# Substitutions in a minibinder against 5-formyltetrahydrofolate cyclo-ligase

Target, a bacterial 5-formyltetrahydrofolate cyclo-ligase: MSEKHELRSAARARRKGLAEADPMAAQRAADHAEALPPGQVVALYSAMGSELDAEALAVALEAAGRRLCLPVVLERDAPMIFRAWSPGEPLEMDAAGCPAPLPLAEVLEPDLIITPLLAFDASGGRLGQGGGFYDRTFAARPDVIRIGFAYAGQTVEVMSLEAHDMRLHGVLTEAGYQAF

Starting binder, 70 residues: SEERRQFLISQLMGAMNKFVKLFAILKEKGSEESKKYIKVLKRLAEKVLKHAKELNNPELIKFVEKFLKS

Here is the predicted structure of the unmutated complex.
């Protein structure tokens, strides 16, 4: 079992504990939505497991006039595309088994991508689930603003630097927005 | 298919449960910002109602209609 698998396992357990301890974290994080960088089209995600739930943030962004989208995996080794979505709209499983907007929904190009993560550090390093979907997407879209959405307790002091390609520009947590 | 229909109903039920929780928080706050968010929630719930009717699920329809009246 690799060291990265152990790091991800520990980070998942920590995130689960944070989610259980603070059921209001998602709402408090959404209260800071105005601190996010400008962007007319914002990509969110459909939260799975103990990921910080993005629906309160989605409502806040729509109230501010921003247009929303969710990622869609069409091929496992390709960058994701994005389709228009609003909270409460039905979803279908994409090629990676993740909920995604229906195929008839308009394809959008986000200015700002809100990504889930397992851990982050003060330099904008991000530890993801290991599937590489966001990494490939960020590589294909280098001009997009990259924002983590996480519990504040998911921070680590120093993360291994091998995987720092396409660092986050900032992170939004229940404690507020932090630019890197 | 019936499996797909039940999956969609389950998702819409989950979404409505989240709307109810957020609505309660926003009502307690009572600010001008909260009033904007409540309007967005009601508009989104109207779209859920449309889907619920297309899926022909009476329990979900009743749930959403009750939310819209609150």
């Amino acid at each position: 079992m690799s060291e990265k698998h152990e790091l991800r396992s520990a980070a998942r357990a920590r995130r689960k504990g944070l989610a259980e301890a603070d059921p209001m974290a998602a709402q408090r994080a959404a209260d800071h939505a105005e601190a996010l960088p400008p962007g007319q089209v914002v990509a969110l995600y459909s939260a799975m497991g103990s990921e910080l739930d993005a629906e309160a943030l989605a409502v806040a962004l729509e109230a501010a006039g921003r247009r929303l989208c969710l990622p869609v995996v069409l091929e496992r080794d390709a960058p994701m595309i994005f389709r228009a979505w609003s909270p409460g709209e039905p979803l279908e499983m994409d090629a990676a088994g993740c909920p995604a907007p229906l195929p008839l929904a308009e394809v959008l190009e986000p200015d700002l991508i809100i990504t889930p993560l397992l851990a982050f550090d003060a330099s904008g390093g991000r530890l993801g689930q290991g599937g590489g979907f966001y990494d490939r997407t960020f590589a294909a879209r280098p001009d997009v603003i990259r924002i983590g959405f996480a519990y504040a307790g998911q921070t680590v002091e120093v993360m291994s630097l091998e995987a720092h390609d396409m660092r986050l520009h900032g992170v939004l947590t229940e404690a507020g927005y932090q630019a890197f | 298919s019936e499996e797909r229909r039940q999956f969609l109903i389950s998702q819409l039920m989950g979404a409505m449960n989240k709307f109810v929780k957020l609505f309660a928080i926003l009502k307690e706050k009572g600010s001008e910002e909260s009033k904007k968010y409540i309007k967005v929630l009601k508009r989104l719930a109207e779209k859920v109602l449309k889907h619920a009717k297309e899926l022909n699920n009476p329990e979900l329809i009743k749930f959403v209609e009750k939310f819209l009246k609150s």

The site had two parts. One was a helical surface, with target A56, V59, A60 and A63 forming a nonpolar patch near the acidic D31, E55 and E62. The other was a target loop running from S86 to L91 and leading into E92. The binder lay across both with its first two helices.

Nothing here was measured: every structure and outcome is a computed prediction.

## Step 1: I25L

I25L left the binder with weaker predicted binding than the starting design. In helix 1, I25 had rested against target M24 and Q27, whereas leucine reached only M24. Binder Y37 also lost its contact with target V59. Isoleucine's branching close to the backbone may have fitted this spot better.

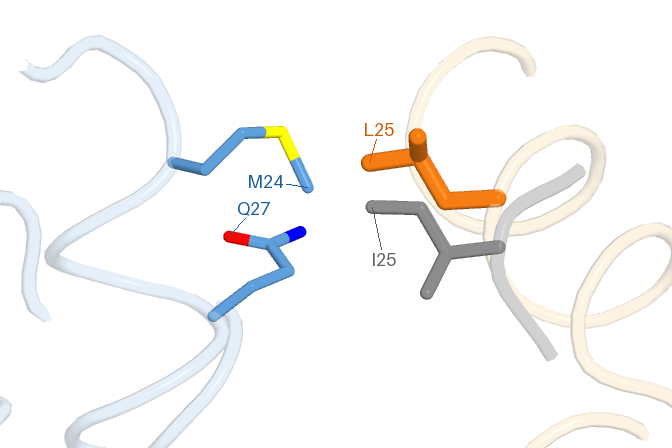
I25L beside target M24 and Q27, with the old side chain in gray, the new one in orange and target residues in blue. The close-ups each come from a single predicted structure, whose polar contacts are dashed; a bond that most other predictions lack is treated as absent in the text.

## Step 2: V40K + L44R

Predicted binding strength for V40K + L44R was far lower than for the starting design. In helix 2, V40 had covered target V59 and A63, and L44 had met target P87. The variant could not be placed reliably on the target. A charge on the nonpolar patch could be costly, but this step did not separate the two substitutions.

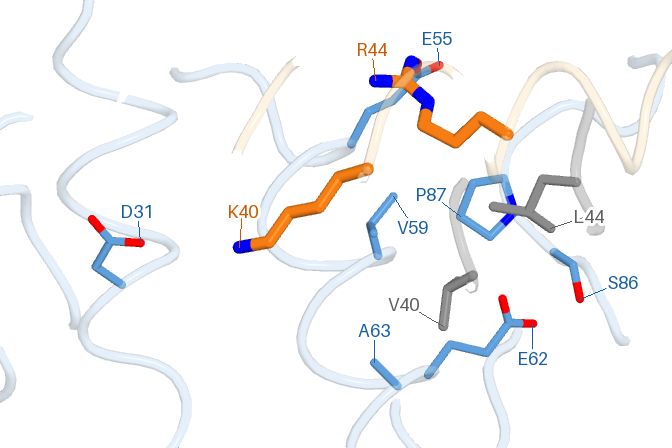
V40K + L44R, with target V59, E62, A63 and P87 among the residues drawn.

## Step 3: L41T

L41T, in helix 2, strongly disfavored binding in the prediction. L41 had leaned on target V59, and no convincing bound arrangement emerged with threonine. The smaller, more polar side chain may have weakened packing at the interface or within the binder itself.

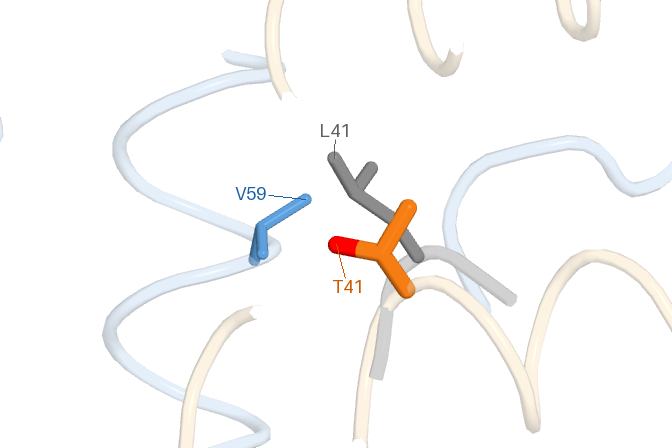
L41T next to target V59.

## Step 4: K18N + K29G

The K18N + K29G variant's predicted affinity decreased sharply. These helix 1 lysines had formed salt bridges, K18 with target D53 and K29 with target D31. Removing both charges, and adding a glycine that tends to loosen helices, could explain the loss, though the modelled complex was too uncertain to inspect.

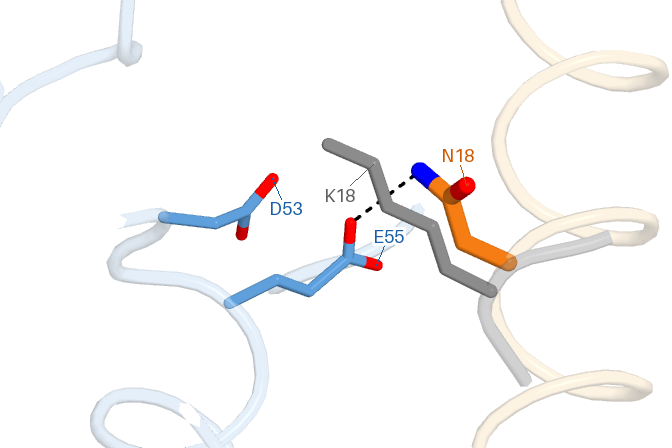
K18N with target D53 and E55.

## Step 5: F7L + I25L

For F7L + I25L, the prediction was reduced binding. In helix 1, F7 had touched target M93, while L7 found no consistent partner. L25 kept both target M24 and Q27 this time, and binder K36 picked up target A63. As in step 1, however, binder Y37 came away from target V59, so the loss could not be pinned on F7L.

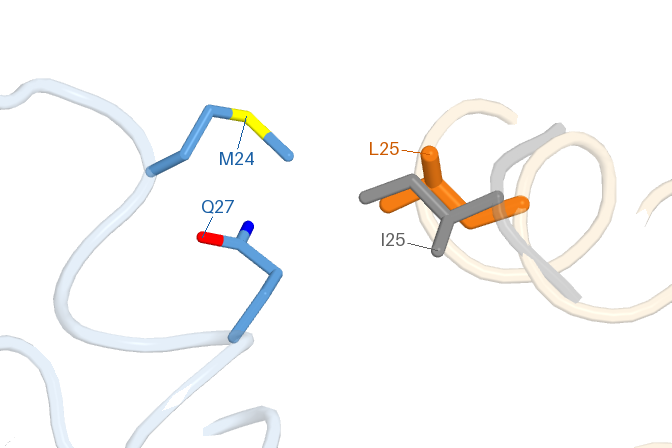
I25L with target M24 and Q27.

## Step 6: L44R

L44R alone made for a stronger predicted binder and was carried forward. Leucine had only rested on target P87. Arginine kept that contact and added salt bridges to target E62 and E89 and a hydrogen bond to target S86. Binder V40 also gained contact with target E62.

Arginine's long stem and charged tip apparently suited the acidic junction between the target's helix and loop. This suggested that the trouble in step 2 came from V40K, alone or through the pairing.

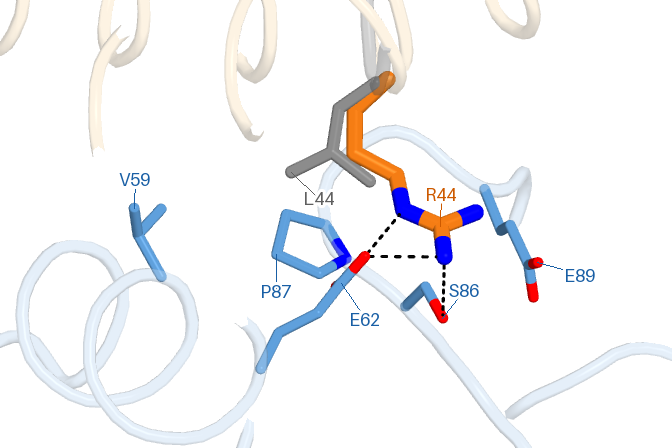
L44R among target V59, E62, S86, P87 and E89.

## Step 7: Y37F + V40H

Computed binding for Y37F + V40H was lower than for the best design so far. In helix 2, F37 retained target A60 and A63 but let go of V59. H40 gained a hydrogen bond to target E62 but also lost target V59, and binder R43 lost its salt bridge to that same glutamate. The new hydrogen bond seemingly did not repay those losses.

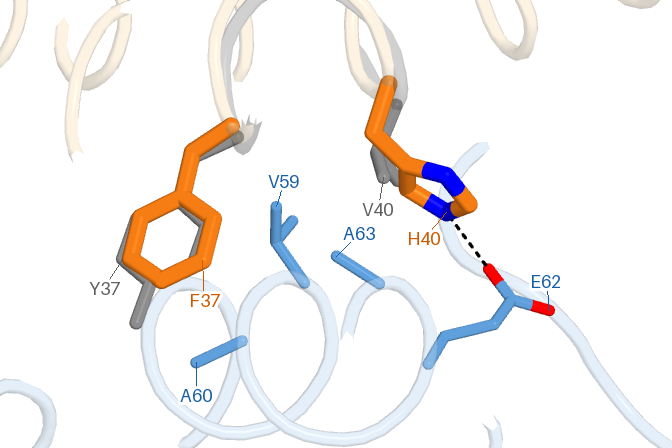
Y37F + V40H with target V59, A60, E62 and A63.

## Step 8: L12A + L41F

L12A + L41F was predicted to disfavor binding heavily. In the best design so far, L12 only grazed target G88 and L41 only grazed target V59, yet the variant had no dependable placement. Such light contacts did not explain the drop. Disturbed packing between the binder's helices was one possibility, and would also fit L41T.

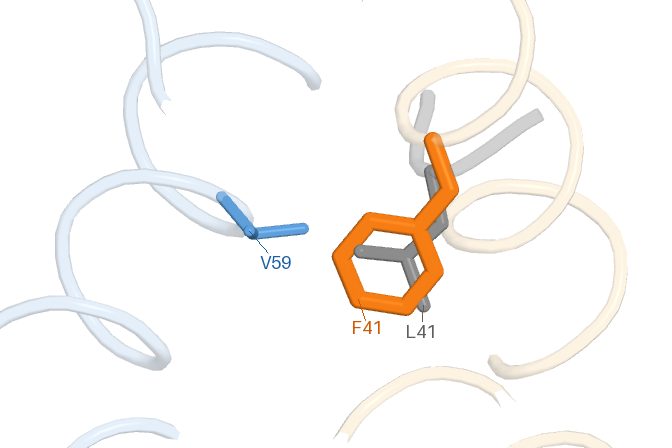
L41F beside target V59.

## Step 9: L8K + R44Q

Modelled affinity fell steeply with L8K + R44Q, and the binder's position became uncertain. L8, in helix 1, had lain against target P90, a nonpolar ring that offers little to a lysine's charge. Glutamine at binder position 44 could not reproduce the salt bridges to target E62 and E89. Either change may have contributed.

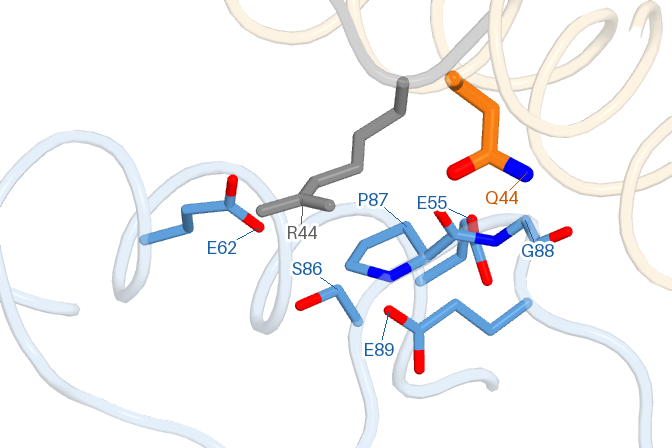
R44Q, overlaid on the earlier design's pose, near target E62, S86, P87 and E89.

## Step 10: L26F + V48I

The predicted call on L26F + V48I was enhanced binding, and both joined L44R in the best design so far. L26, in helix 1, had made no lasting contact, but phenylalanine reached target Q27 and V59. Binder L22 meanwhile traded target V59 for E55. In helix 2, I48 only brushed target G88, where valine had sat more firmly. Aromatic coverage of the nonpolar patch looked the likelier cause, although neither substitution was tried alone.

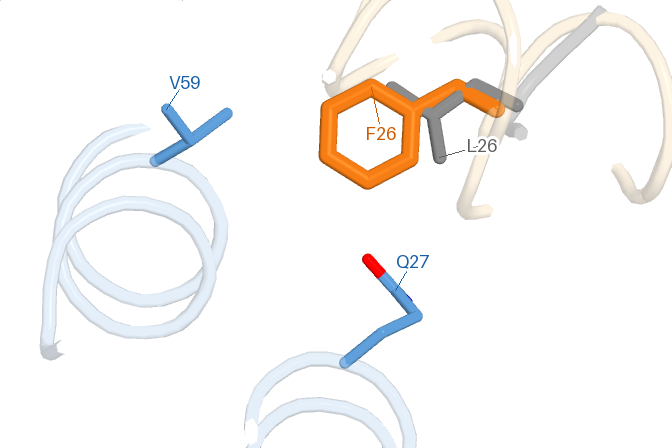
L26F with target Q27 and V59.

## Step 11: F26Y + R44Y

F26Y + R44Y left a much weaker binder in the prediction, with no trustworthy complex. Y26 added a hydroxyl to the ring that had met target Q27 and V59. Y44 replaced a flexible cation, bonded to target E62 and S86, with a neutral ring. Losing the salt bridge was a plausible cause.

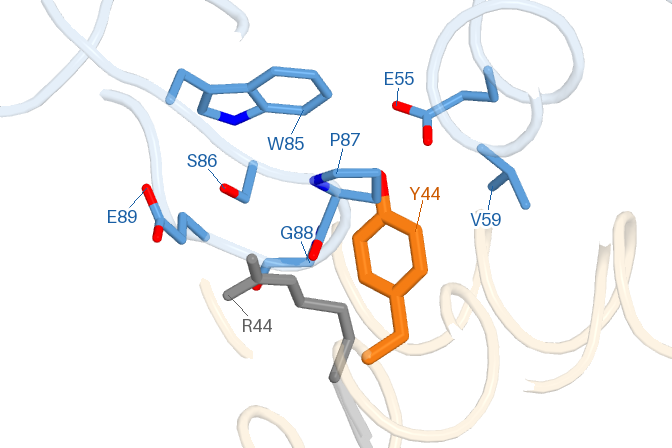
R44Y, superimposed on the earlier design's pose, near target V59, S86, P87 and E89.

## Step 12: F26Y + Y37F

Expected binding strength for F26Y + Y37F was about level with the best design so far, and the pair was not kept. Y26 held target V59 but lost Q27, while F37 preserved the contacts with target V59, A60 and A63. Elsewhere, binder K18 gained a salt bridge to target D53, and binder A15 lost target G88. This tolerance pointed toward V40H in step 7 and R44Y in step 11, without proving either responsible.

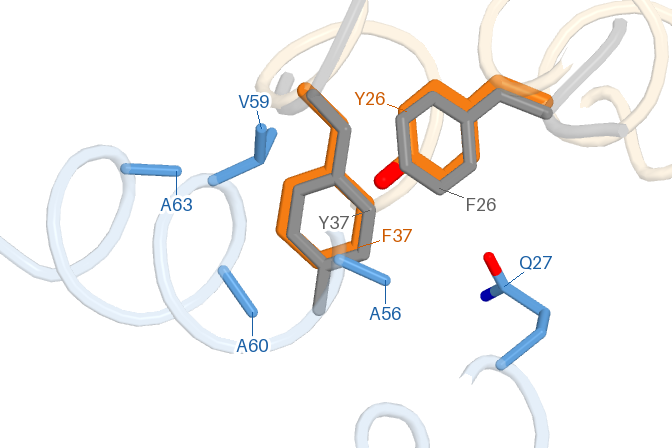
F26Y + Y37F with target Q27, A56, V59, A60 and A63.

## Step 13: Q11W + L12F

Q11W + L12F, in helix 1, had a roughly neutral influence on predicted binding and was set aside. Q11 had hydrogen-bonded to the backbone of target L91. Tryptophan bonded to the backbone of target G88 and E89 instead, and F12 met target P90 more fully than leucine had. However, binder F7 lost its contact with target E92, and binder R44 lost target P87, so gains and losses may have cancelled.

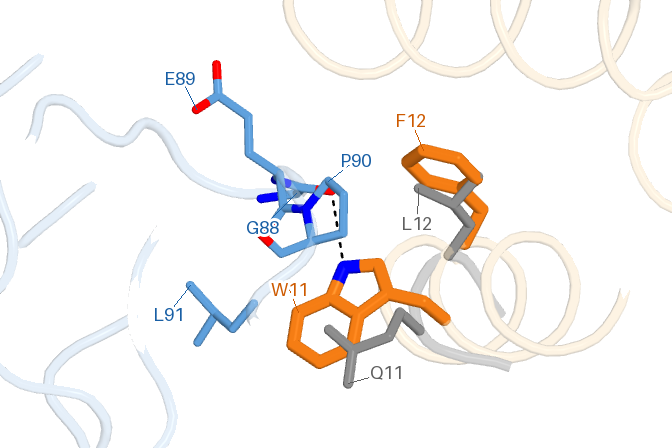
Q11W + L12F along target G88, E89, P90 and L91.

## Step 14: R4E + K66E

The R4E + K66E variant's computed affinity was essentially maintained, and the best design so far stayed unchanged. R4E removed a helix 1 salt bridge to target E92, while position 66, in helix 3, had no regular target contact before or after. That bridge appeared dispensable, as solvent-exposed ion pairs often are.

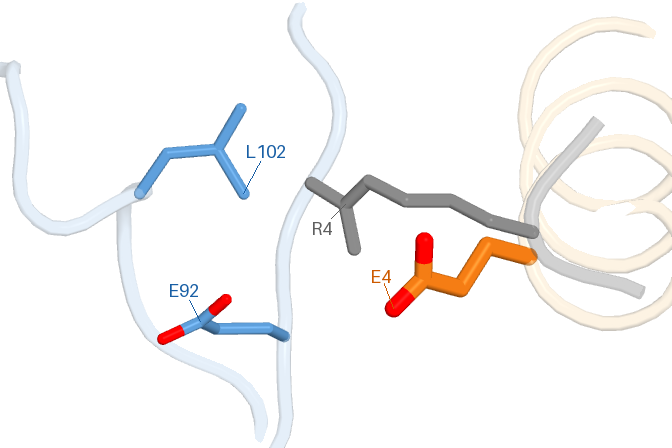
R4E with target E92 and L102.

## Step 15: L8W + R44M

For L8W + R44M, the prediction was greatly reduced binding. W8 kept target P90, reached target L102 and hydrogen-bonded to the backbone of target L91. M44 lay against target V59, E62 and P87, but lacked arginine's salt bridge to target E62 and hydrogen bond to target S86.

Binder K18 and K47 gained salt bridges, while binder A15 and F19 lost target G88. The new contacts evidently did not compensate. Every replacement of R44 had fared badly, though always alongside a second substitution.

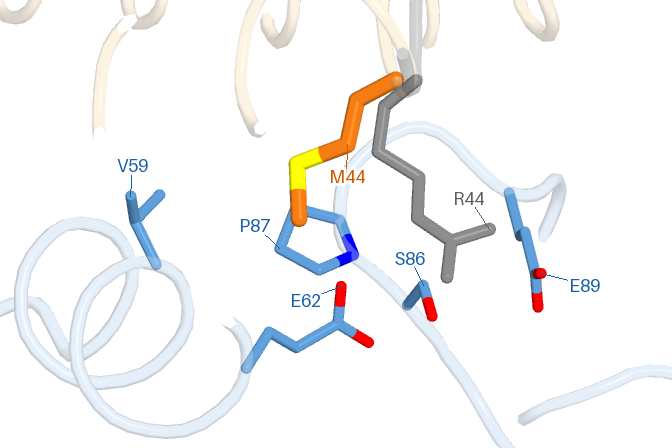
R44M among target V59, E62, S86, P87 and E89.

## Step 16: F7V + L8M

F7V + L8M gave an about equally good predicted binder and was not adopted. Valine gave up F7's contact with target E92, and methionine took over leucine's place on target P90. As in step 14, contact with target E92 seemed to matter little.

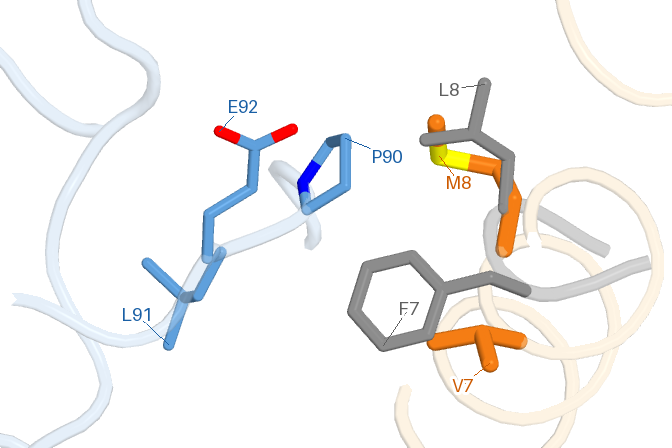
F7V + L8M with target P90, L91 and E92.

## Step 17: L12Y + E33N

Predicted binding strength for L12Y + E33N was higher than for the best design so far, and both were kept. Y12 settled on target P90, which leucine had only skimmed, and binder Q11 gained packing against target L91. In helix 2, N33 lightly touched target E34. Binder E33 had no stable contact by this stage, but had sat near that like charge in the starting design. Better loop packing, less repulsion, or both could explain the gain.

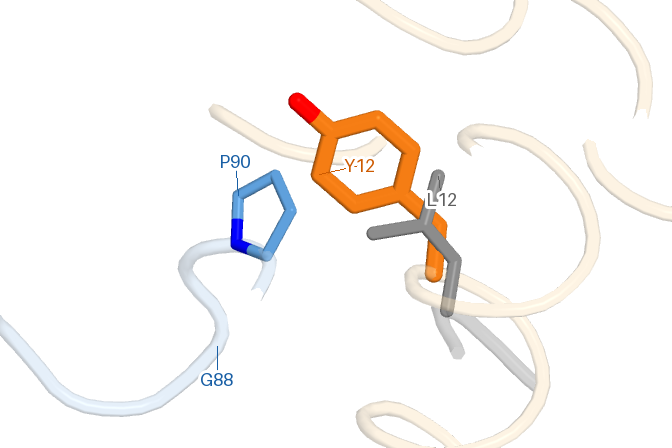
L12Y beside target G88 and P90.

## The resulting design

The best design overall carried L12Y + L26F + E33N + L44R + V48I and was predicted to bind far better than the start.

Final sequence: SEERRQFLISQYMGAMNKFVKLFAIFKEKGSENSKKYIKVLKRRAEKILKHAKELNNPELIKFVEKFLKS

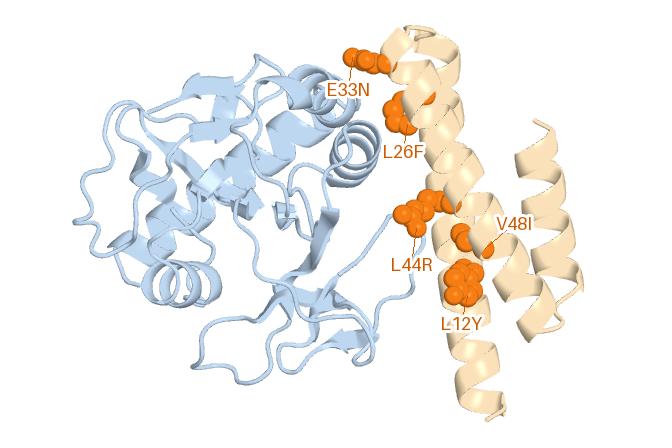
The whole final complex, with the target in pale blue, the binder in pale orange and side chains that differ from the start as orange spheres.

## What this target wants from a binder

The clearest predicted preference was arginine at binder position 44, linking target E62, S86 and E89. On the helical surface, the predictions favored nonpolar coverage around target V59, with aromatic rings at binder positions 26 and 37, valine at 40 and leucine at 41. They also preferred isoleucine to leucine at binder position 25, against target M24 and Q27.

Along the loop, the favored design placed L8 and Y12 on target P90, with Q11 bonding to the target backbone. It retained K18 and K29 opposite target acids and had a neutral residue at position 33. Binder positions 4, 7 and 66 looked more permissive.

The predictions argued directly against threonine at binder position 41. With less certainty, because the substitutions came in pairs, they also argued against lysine or histidine at 40, phenylalanine at 41, removing both K18 and K29, and replacing R44 with a neutral side chain.